The target was glutathione-dependent peroxiredoxin.

Target sequence: MTIKVGDAIPSTTFKHMTSNGMQESSTDELFKGKKAVLFAVPGAFTPTCSAKHLPGFVTRAGEFKAKGYDIVCMAVNDAFVMDAWAKSADVGDTIIMLPDGNGTLTKAMGLEMDGSGYGMGHRSKRFAMVIEDGVVKALNVEAPGAFEVSSADAILDAI

Starting minibinder sequence: RNWRKRLTLEELKEVAKEYFEKKDPKLYEMFVKGAQSREKFYIGLELFAFPDEFDKAAEEYLNR

Computed backbone of the complex, before any changes:
């Protein structure tokens, strides 16, 4: 069952890297009482993710902040990989990384992509969504191999 | 975009061969082993290709 507009973001926990080392957080802490955009990629360091998707949100981050939206980036990668990726892209504090390392959140949302034929296991589809007070307000999911509706440019139309 | 409907899987693999062999022949070999269906082909593109570059390659193939 795939998440849709009007649904609550599933309550899950995840590990992430902080200046104080690896810490646990939750989707409730990220999204309840907040305005956020969550975008997701099939994997950190993969071509479109690194060349276009993440940099597009970094470039436009000020516009999201001006409207009161946090930016969250999810991938099915562990906290070490996501931290290294964030540093390689020089995101600073403009984008919050959500390492869905066990794929728990991705599976609960019904947004998995089967990369097992390529040695990548079950990953996330490429998407962007608007979340307000933990509730999905907009959801743009890409067809595999496309980058048309989940960019920063595209999701800004929904906030 | 339209190439997804207009090209057969066999033709799509020819486009991928041209696209990947110039970049990384070993990557192409892994890609084609994973691309056992149209759906798996598209997942491979998601993971290893740049959409704009592949779109251009596919459109050029259609126009031959």

All structures and binding outcomes here were predicted by computation, and none was measured experimentally.

## Trial 1: L45Q

Binder L45, in helix 4, only grazed target G145. The L45Q variant was predicted to bind more weakly than the starting design, which remained the parent. Glutamine gained a hydrogen bond to the G145 backbone, but binder R4 lost its bond to target P144, and binder E46 lost contact with target M113. Those losses probably outweighed the gain.

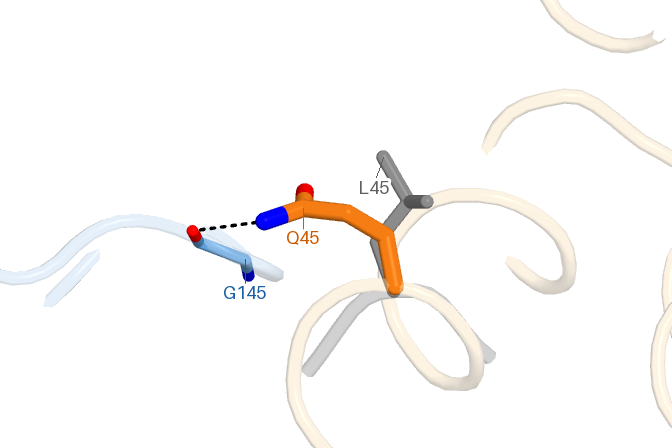
L45Q beside target G145, with the old side chain gray, the new one orange and the target blue. In every panel, a dashed line is a polar contact in that particular model; a bond that most other predictions lack is treated as absent in the text.

## Trial 2: M30F and L47F

Binder M30, in helix 3, brushed target Y118, while L47, in helix 4, lay against target M113, Y118 and M120. With both mutations, the predicted hold tightened, and this design became the parent. F30 rested against Y118, and F47 met target P42, M113, M120 and R123. The rings plausibly covered this largely nonpolar surface better, though neither could be credited alone.

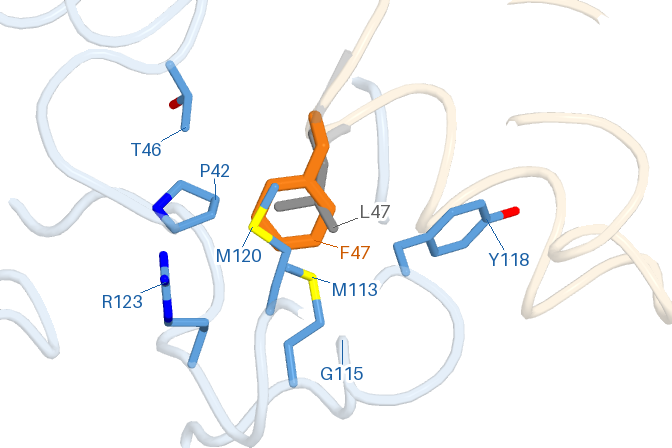
L47F among target P42, M113, Y118, M120 and R123.

## Trial 3: E46D and P51A

Binder E46, in helix 4, touched target P42 and M113, formed a salt bridge with R126 and hydrogen-bonded to the G145 backbone. Binder P51, in helix 5, contacted target T48, G145, A146 and F147. The mutant complex was predicted to be tighter, and both mutations were carried forward.

D46 kept both polar links, A51 made a backbone hydrogen bond to target T48, and binder Y42 bonded backbone to backbone with target G145. Binder D55 also no longer sat near the like-charged target E148. The shorter acid may have let the chains settle closer, while alanine offered the backbone NH that proline lacks.

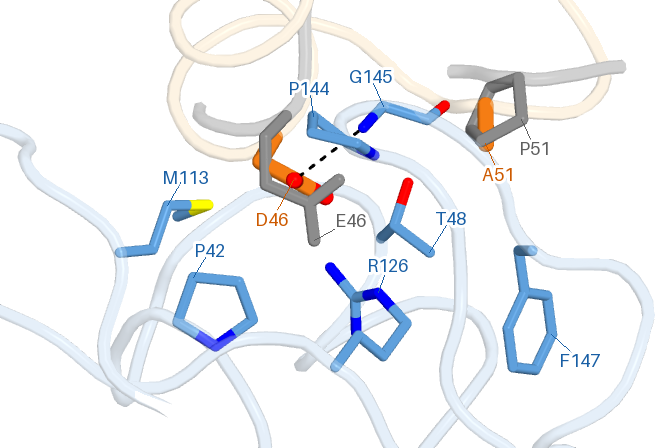
E46D and P51A with target T48, R126, P144 and G145.

## Trial 4: F30Y and F47T

Binder F30 leaned on target Y118, and binder F47 occupied a patch formed by target P42, M113, G115, M120 and R123. With these mutations, predicted affinity fell sharply, so the parent was kept. The variant could not be placed reliably on the target. Small, polar threonine may have left the patch underfilled, although the added hydroxyl at position 30 could also have mattered.

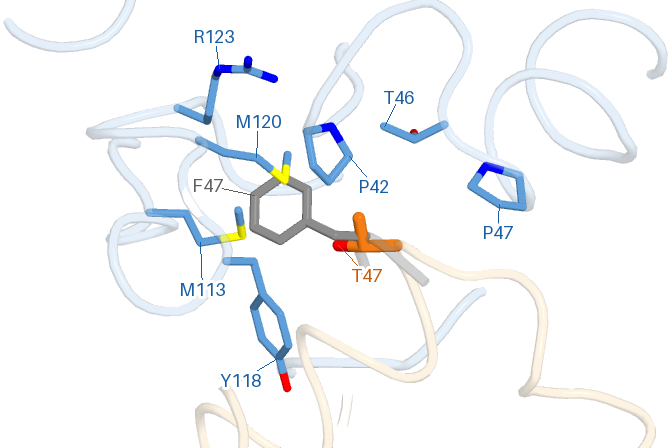
F47T amid target P42, M113, M120 and R123.

## Trial 5: K5E and F47I

Binder K5, in helix 1, had no lasting target contact, whereas F47 covered the patch around target M113. The variant was a far weaker binder than the parent in the prediction and was dropped. No dependable binding arrangement emerged. Branched isoleucine may have been a poor substitute for a flat ring, but the charge reversal was not tested separately.

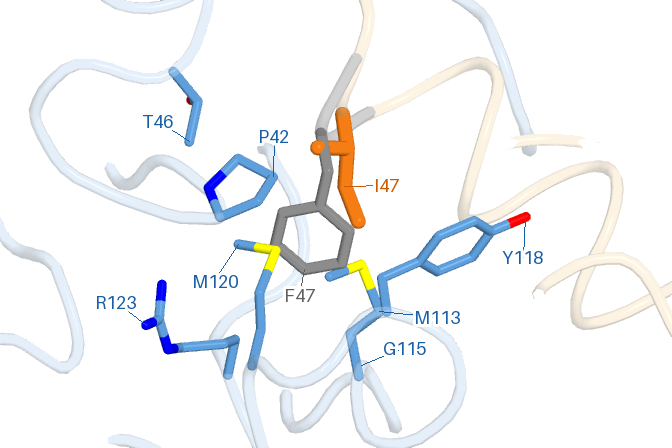
F47I beside target P42, M113, G115 and M120.

## Trial 6: R4L and D46T

Binder R4, in helix 1, hydrogen-bonded to the backbone of target P144, and binder D46 paired with target R126. With both replaced, the modelled hold loosened greatly, and the parent stayed. The binder's position became uncertain. Leucine's side chain cannot hydrogen-bond and threonine carries no charge, so either mutation could have removed an anchor.

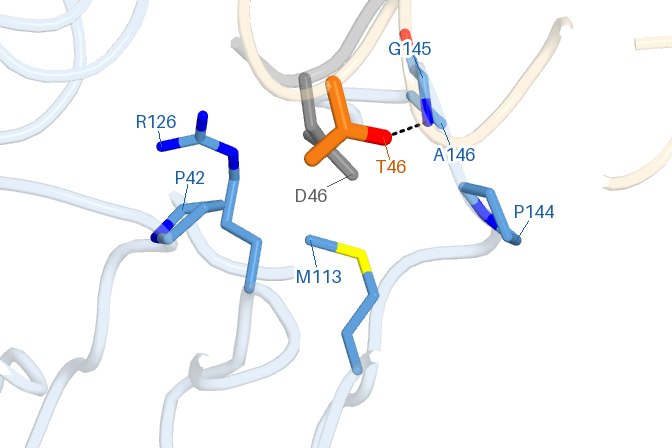
D46T near target R126, P144 and G145.

## Trial 7: A35M and D52Q

The backbone of binder A35, in a loop, hydrogen-bonded to target Y118, while binder D52, in helix 5, formed a salt bridge with target K52. The complex was predicted to be much looser, and neither mutation was kept. Its geometry was unresolved, leaving the lost charge pair and crowding by methionine as possible causes.

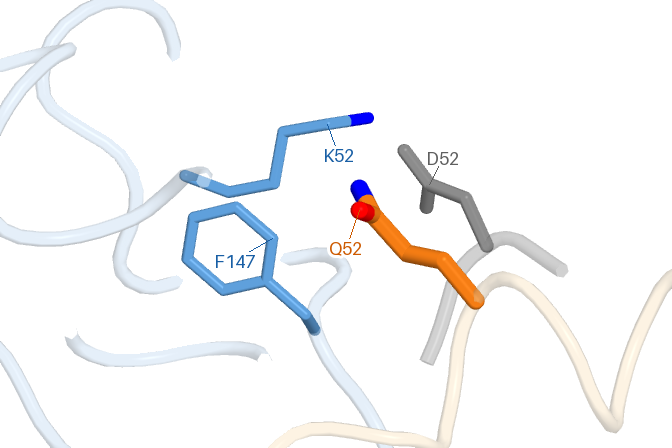
D52Q near target K52 and F147, with the variant laid onto the parent's pose.

## Trial 8: R1G and F48Y

Binder R1, at the N-terminus, formed a salt bridge with target E148, and F48, in binder helix 4, touched target Y118 and M120. With these mutations, computed affinity stayed about where it was, and the parent was retained. G1 made no steady contact, and Y48 kept only Y118. Binder F47 gained contact with Y118 as F30 lost it. The terminal salt bridge therefore seemed dispensable, unless the other changes compensated.

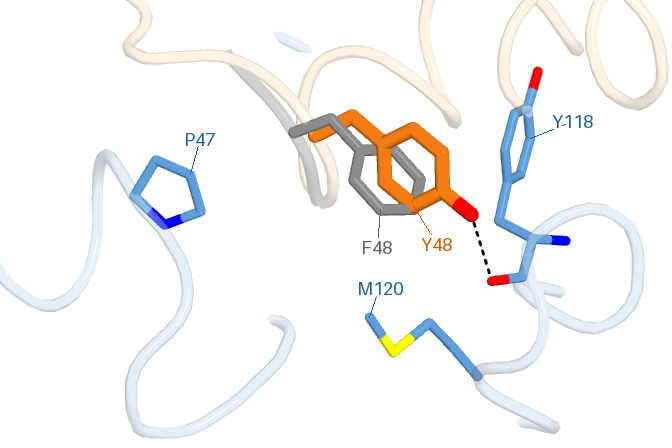
F48Y with target P47, Y118 and M120.

## Trial 9: F48L and A49D

Binder F48 lay against target Y118 and M120, and the adjoining loop residue A49 hydrogen-bonded through its backbone to target T48. This variant was predicted to bind far more weakly and was set aside. Its contacts could not be trusted, but a lost ring or a charge placed near nonpolar surface could each have been costly.

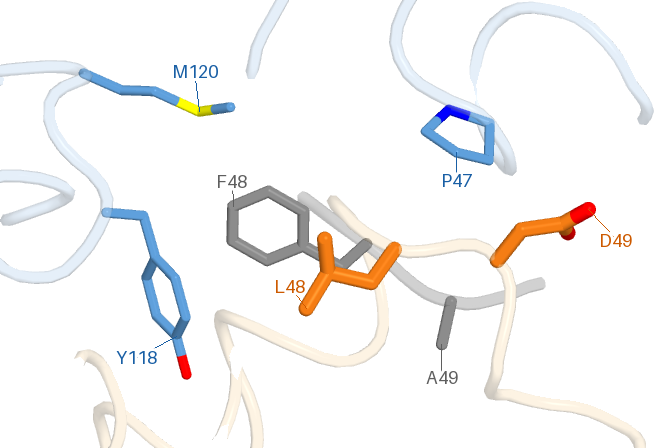
F48L and A49D near target P47, Y118 and M120.

## Trial 10: I43V and G44Y

In binder helix 4, I43 contacted target M113, Y118 and P144, while G44 just reached Y118. With the pair of mutations, the predicted grip slackened greatly, leaving the parent in place. No clear docking geometry emerged. Valine may have given up useful packing, and tyrosine may have been too bulky for glycine's space.

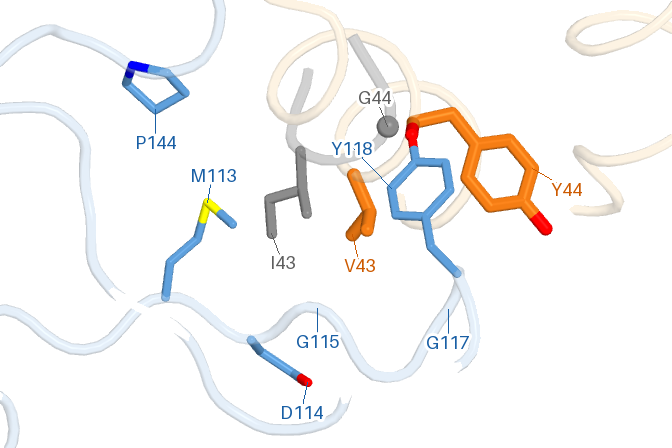
I43V and G44Y beside target M113, Y118 and P144.

## Trial 11: A35G and F47L

Binder A35 bonded through its backbone to target Y118, and binder F47 rested on target M113 and M120. The complex was expected to be far looser than the parent's, so both mutations were discarded. It had no reliable structure. Leucine at 47 had supported an interface in the starting design, suggesting that a more flexible glycine loop added to the cost of losing the ring.

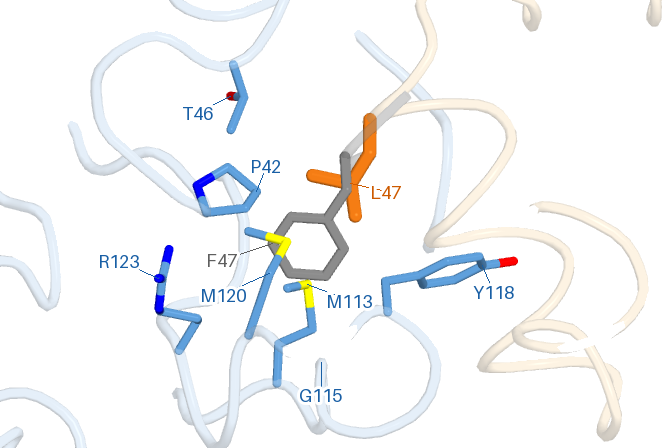
F47L among target M113, Y118, M120 and R123.

## Trial 12: G44L and F47Y

Binder G44 skimmed target Y118, while binder F47 reached across to target P42 and R123. With these mutations, modelled affinity dropped steeply, and the parent stood. The binding mode was uncertain. Leucine might have crowded Y118, or the tyrosine hydroxyl might have been buried without a partner.

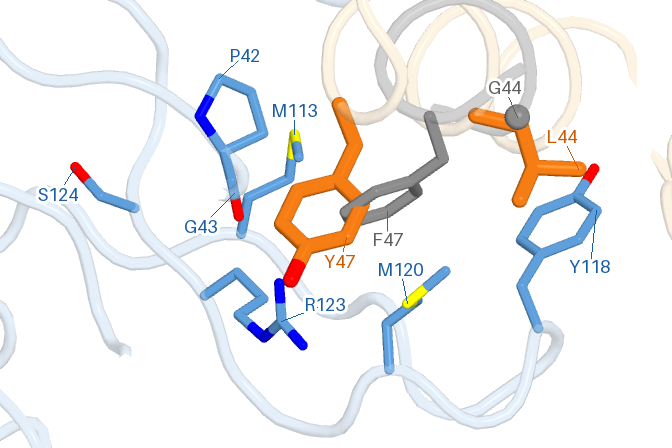
F47Y and G44L near target P42, Y118 and R123, with the variant laid onto the parent's pose.

## Trial 13: F50N

Binder F50, in the loop after helix 4, sat against target P47 and A51. With F50N, the predicted hold tightened, making this the new parent. N50 only lightly touched target P47, T48, A51 and K52, and binder R1 lost its packing against target E148. These contacts did not explain the gain, though a smaller polar residue may have suited the interface edge.

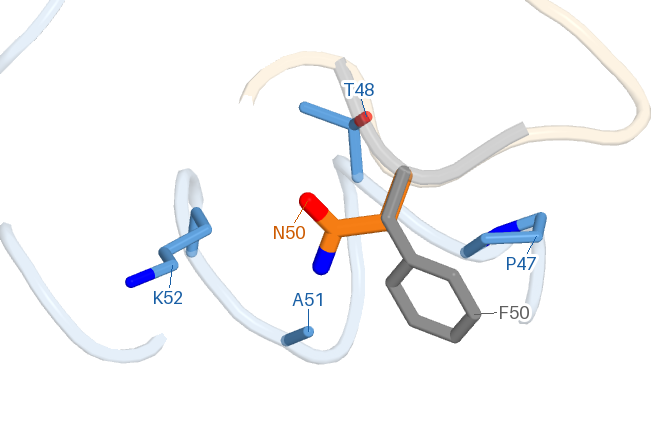
F50N with target P47, T48, A51 and K52.

## Trial 14: F47W and A49L

Binder F47 filled the patch around target M113, and the backbone of binder A49 held target T48. The mutant complex was predicted to be much looser and was not carried forward. It could not be modelled with confidence. Both side chains grew, so overcrowding at either site was plausible.

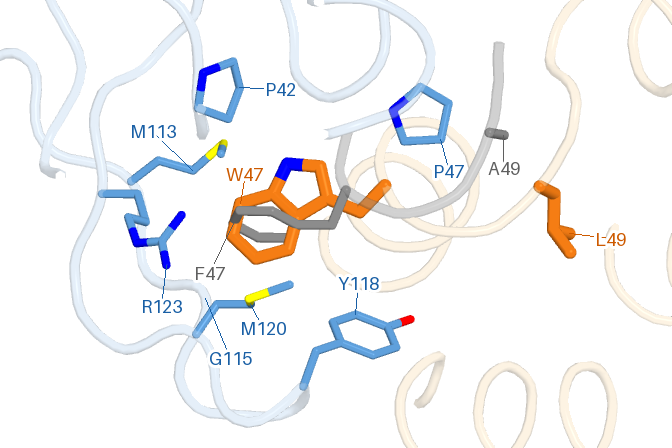
F47W and A49L beside target P47, M113, M120 and R123.

## Trial 15: F31V

Binder F31, in helix 3, made only glancing contact with target Y118. With F31V, predicted affinity fell, and the parent was kept. The V31 backbone gained a hydrogen bond to Y118, while binder A35 lost its own. The ring may have helped position the neighboring binder loop.

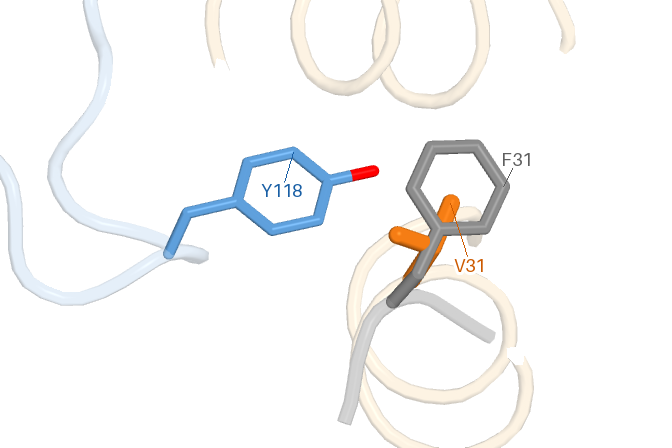
F31V next to target Y118.

## Trial 16: D46Q and F47I

Binder D46 engaged target R126 and G145, and binder F47 covered target M113 and M120. The variant was computed to be a far weaker binder and was rejected. No trustworthy placement was found. Removing both the charge and the ring probably undermined the center of the interface, though their effects could not be separated.

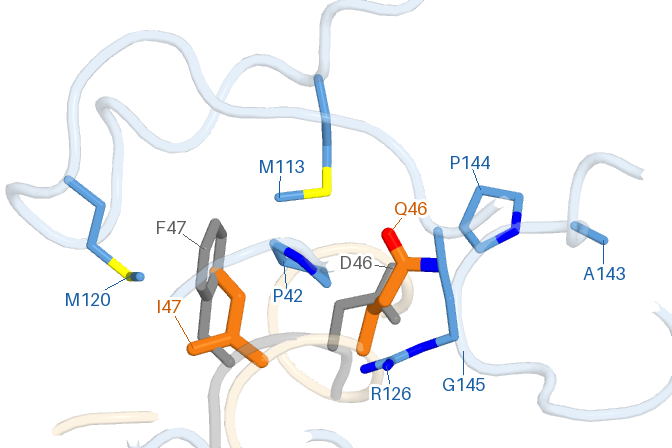
D46Q and F47I with target M113, M120, R126 and G145.

## Trial 17: F30K and A49S

Binder F30 pressed against target Y118, and binder A49 made a backbone hydrogen bond to target T48. With both mutations, the modelled hold loosened, so the parent remained. S49 preserved the hydrogen bond, but K30 scarcely reached Y118. Lost aromatic packing was a likely cause, although serine could have contributed.

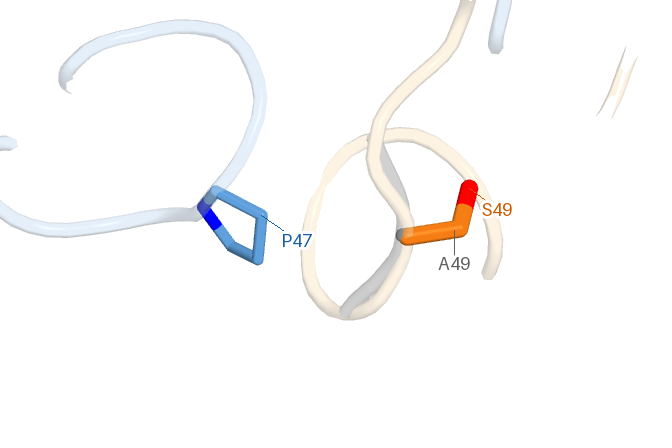
A49S beside target P47.

## Trial 18: F41W and A49N

Binder F41, in helix 4, grazed target Y118, while binder A49 bonded to target T48. The complex was predicted to be far looser, and the parent was retained. Both new residues kept those contacts, yet binder D46 lost its salt bridge with target R126, and binder A51 its hydrogen bond to T48. One or both larger side chains may have shifted the binder off these anchors.

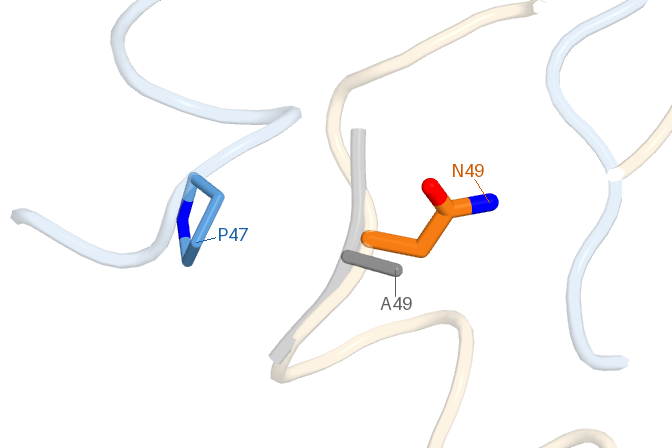
A49N near target P47.

## Trial 19: D46Y

Binder D46 touched target P42, M113 and P144, paired with R126 and hydrogen-bonded to G145. With D46Y, predicted affinity fell sharply, and the mutation was dropped. Tyrosine packed broadly and hydrogen-bonded to the backbones of target E142 and A143. However, the salt bridge vanished, as did the bonds from binder positions 42 and 46 to G145. Extra packing apparently could not replace a compact acid.

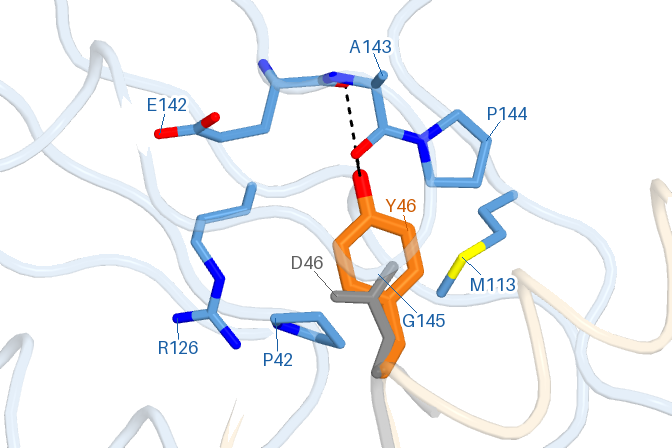
D46Y among target R126, E142, A143, P144 and G145.

## What the predictions favored

The best design came from trial 13. It carried M30F, E46D, L47F, F50N and P51A, and was predicted to bind far better than the start, with a confidently modelled interface.

Final sequence: RNWRKRLTLEELKEVAKEYFEKKDPKLYEFFVKGAQSREKFYIGLDFFANADEFDKAAEEYLNR

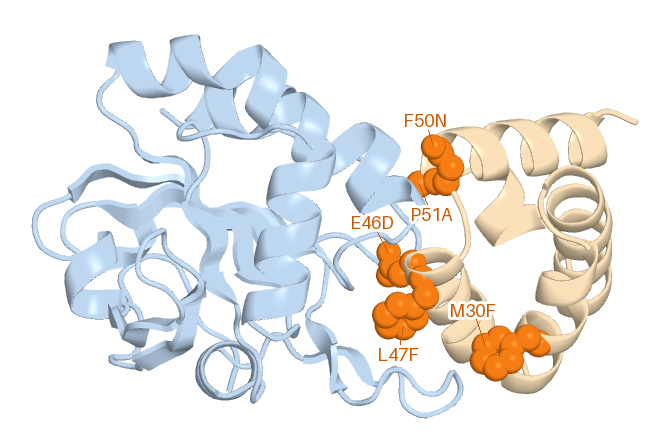
The whole final complex, with the target pale blue, the binder pale orange and side chains that differ from the start as orange spheres.

The predictions favored an interface built around binder helix 4. Position 46 did best with a short acid facing target R126 and G145, and position 47 with phenylalanine against target P42, M113 and M120. Nonpolar binder residues F30, I43 and F48 surrounded target Y118, which also bonded to the backbones of binder A35 and K40. Alanines at binder positions 49 and 51 offered their backbones to target T48, with asparagine preferred over phenylalanine between them. Binder R4 and D52 added polar links to target P144 and K52, respectively.

The predictions argued against removing the charge at binder position 46, replacing F47, shrinking F31, or enlarging G44 or A49. The warnings for positions 44, 47 and 49 were less certain, because they rested entirely on paired mutations.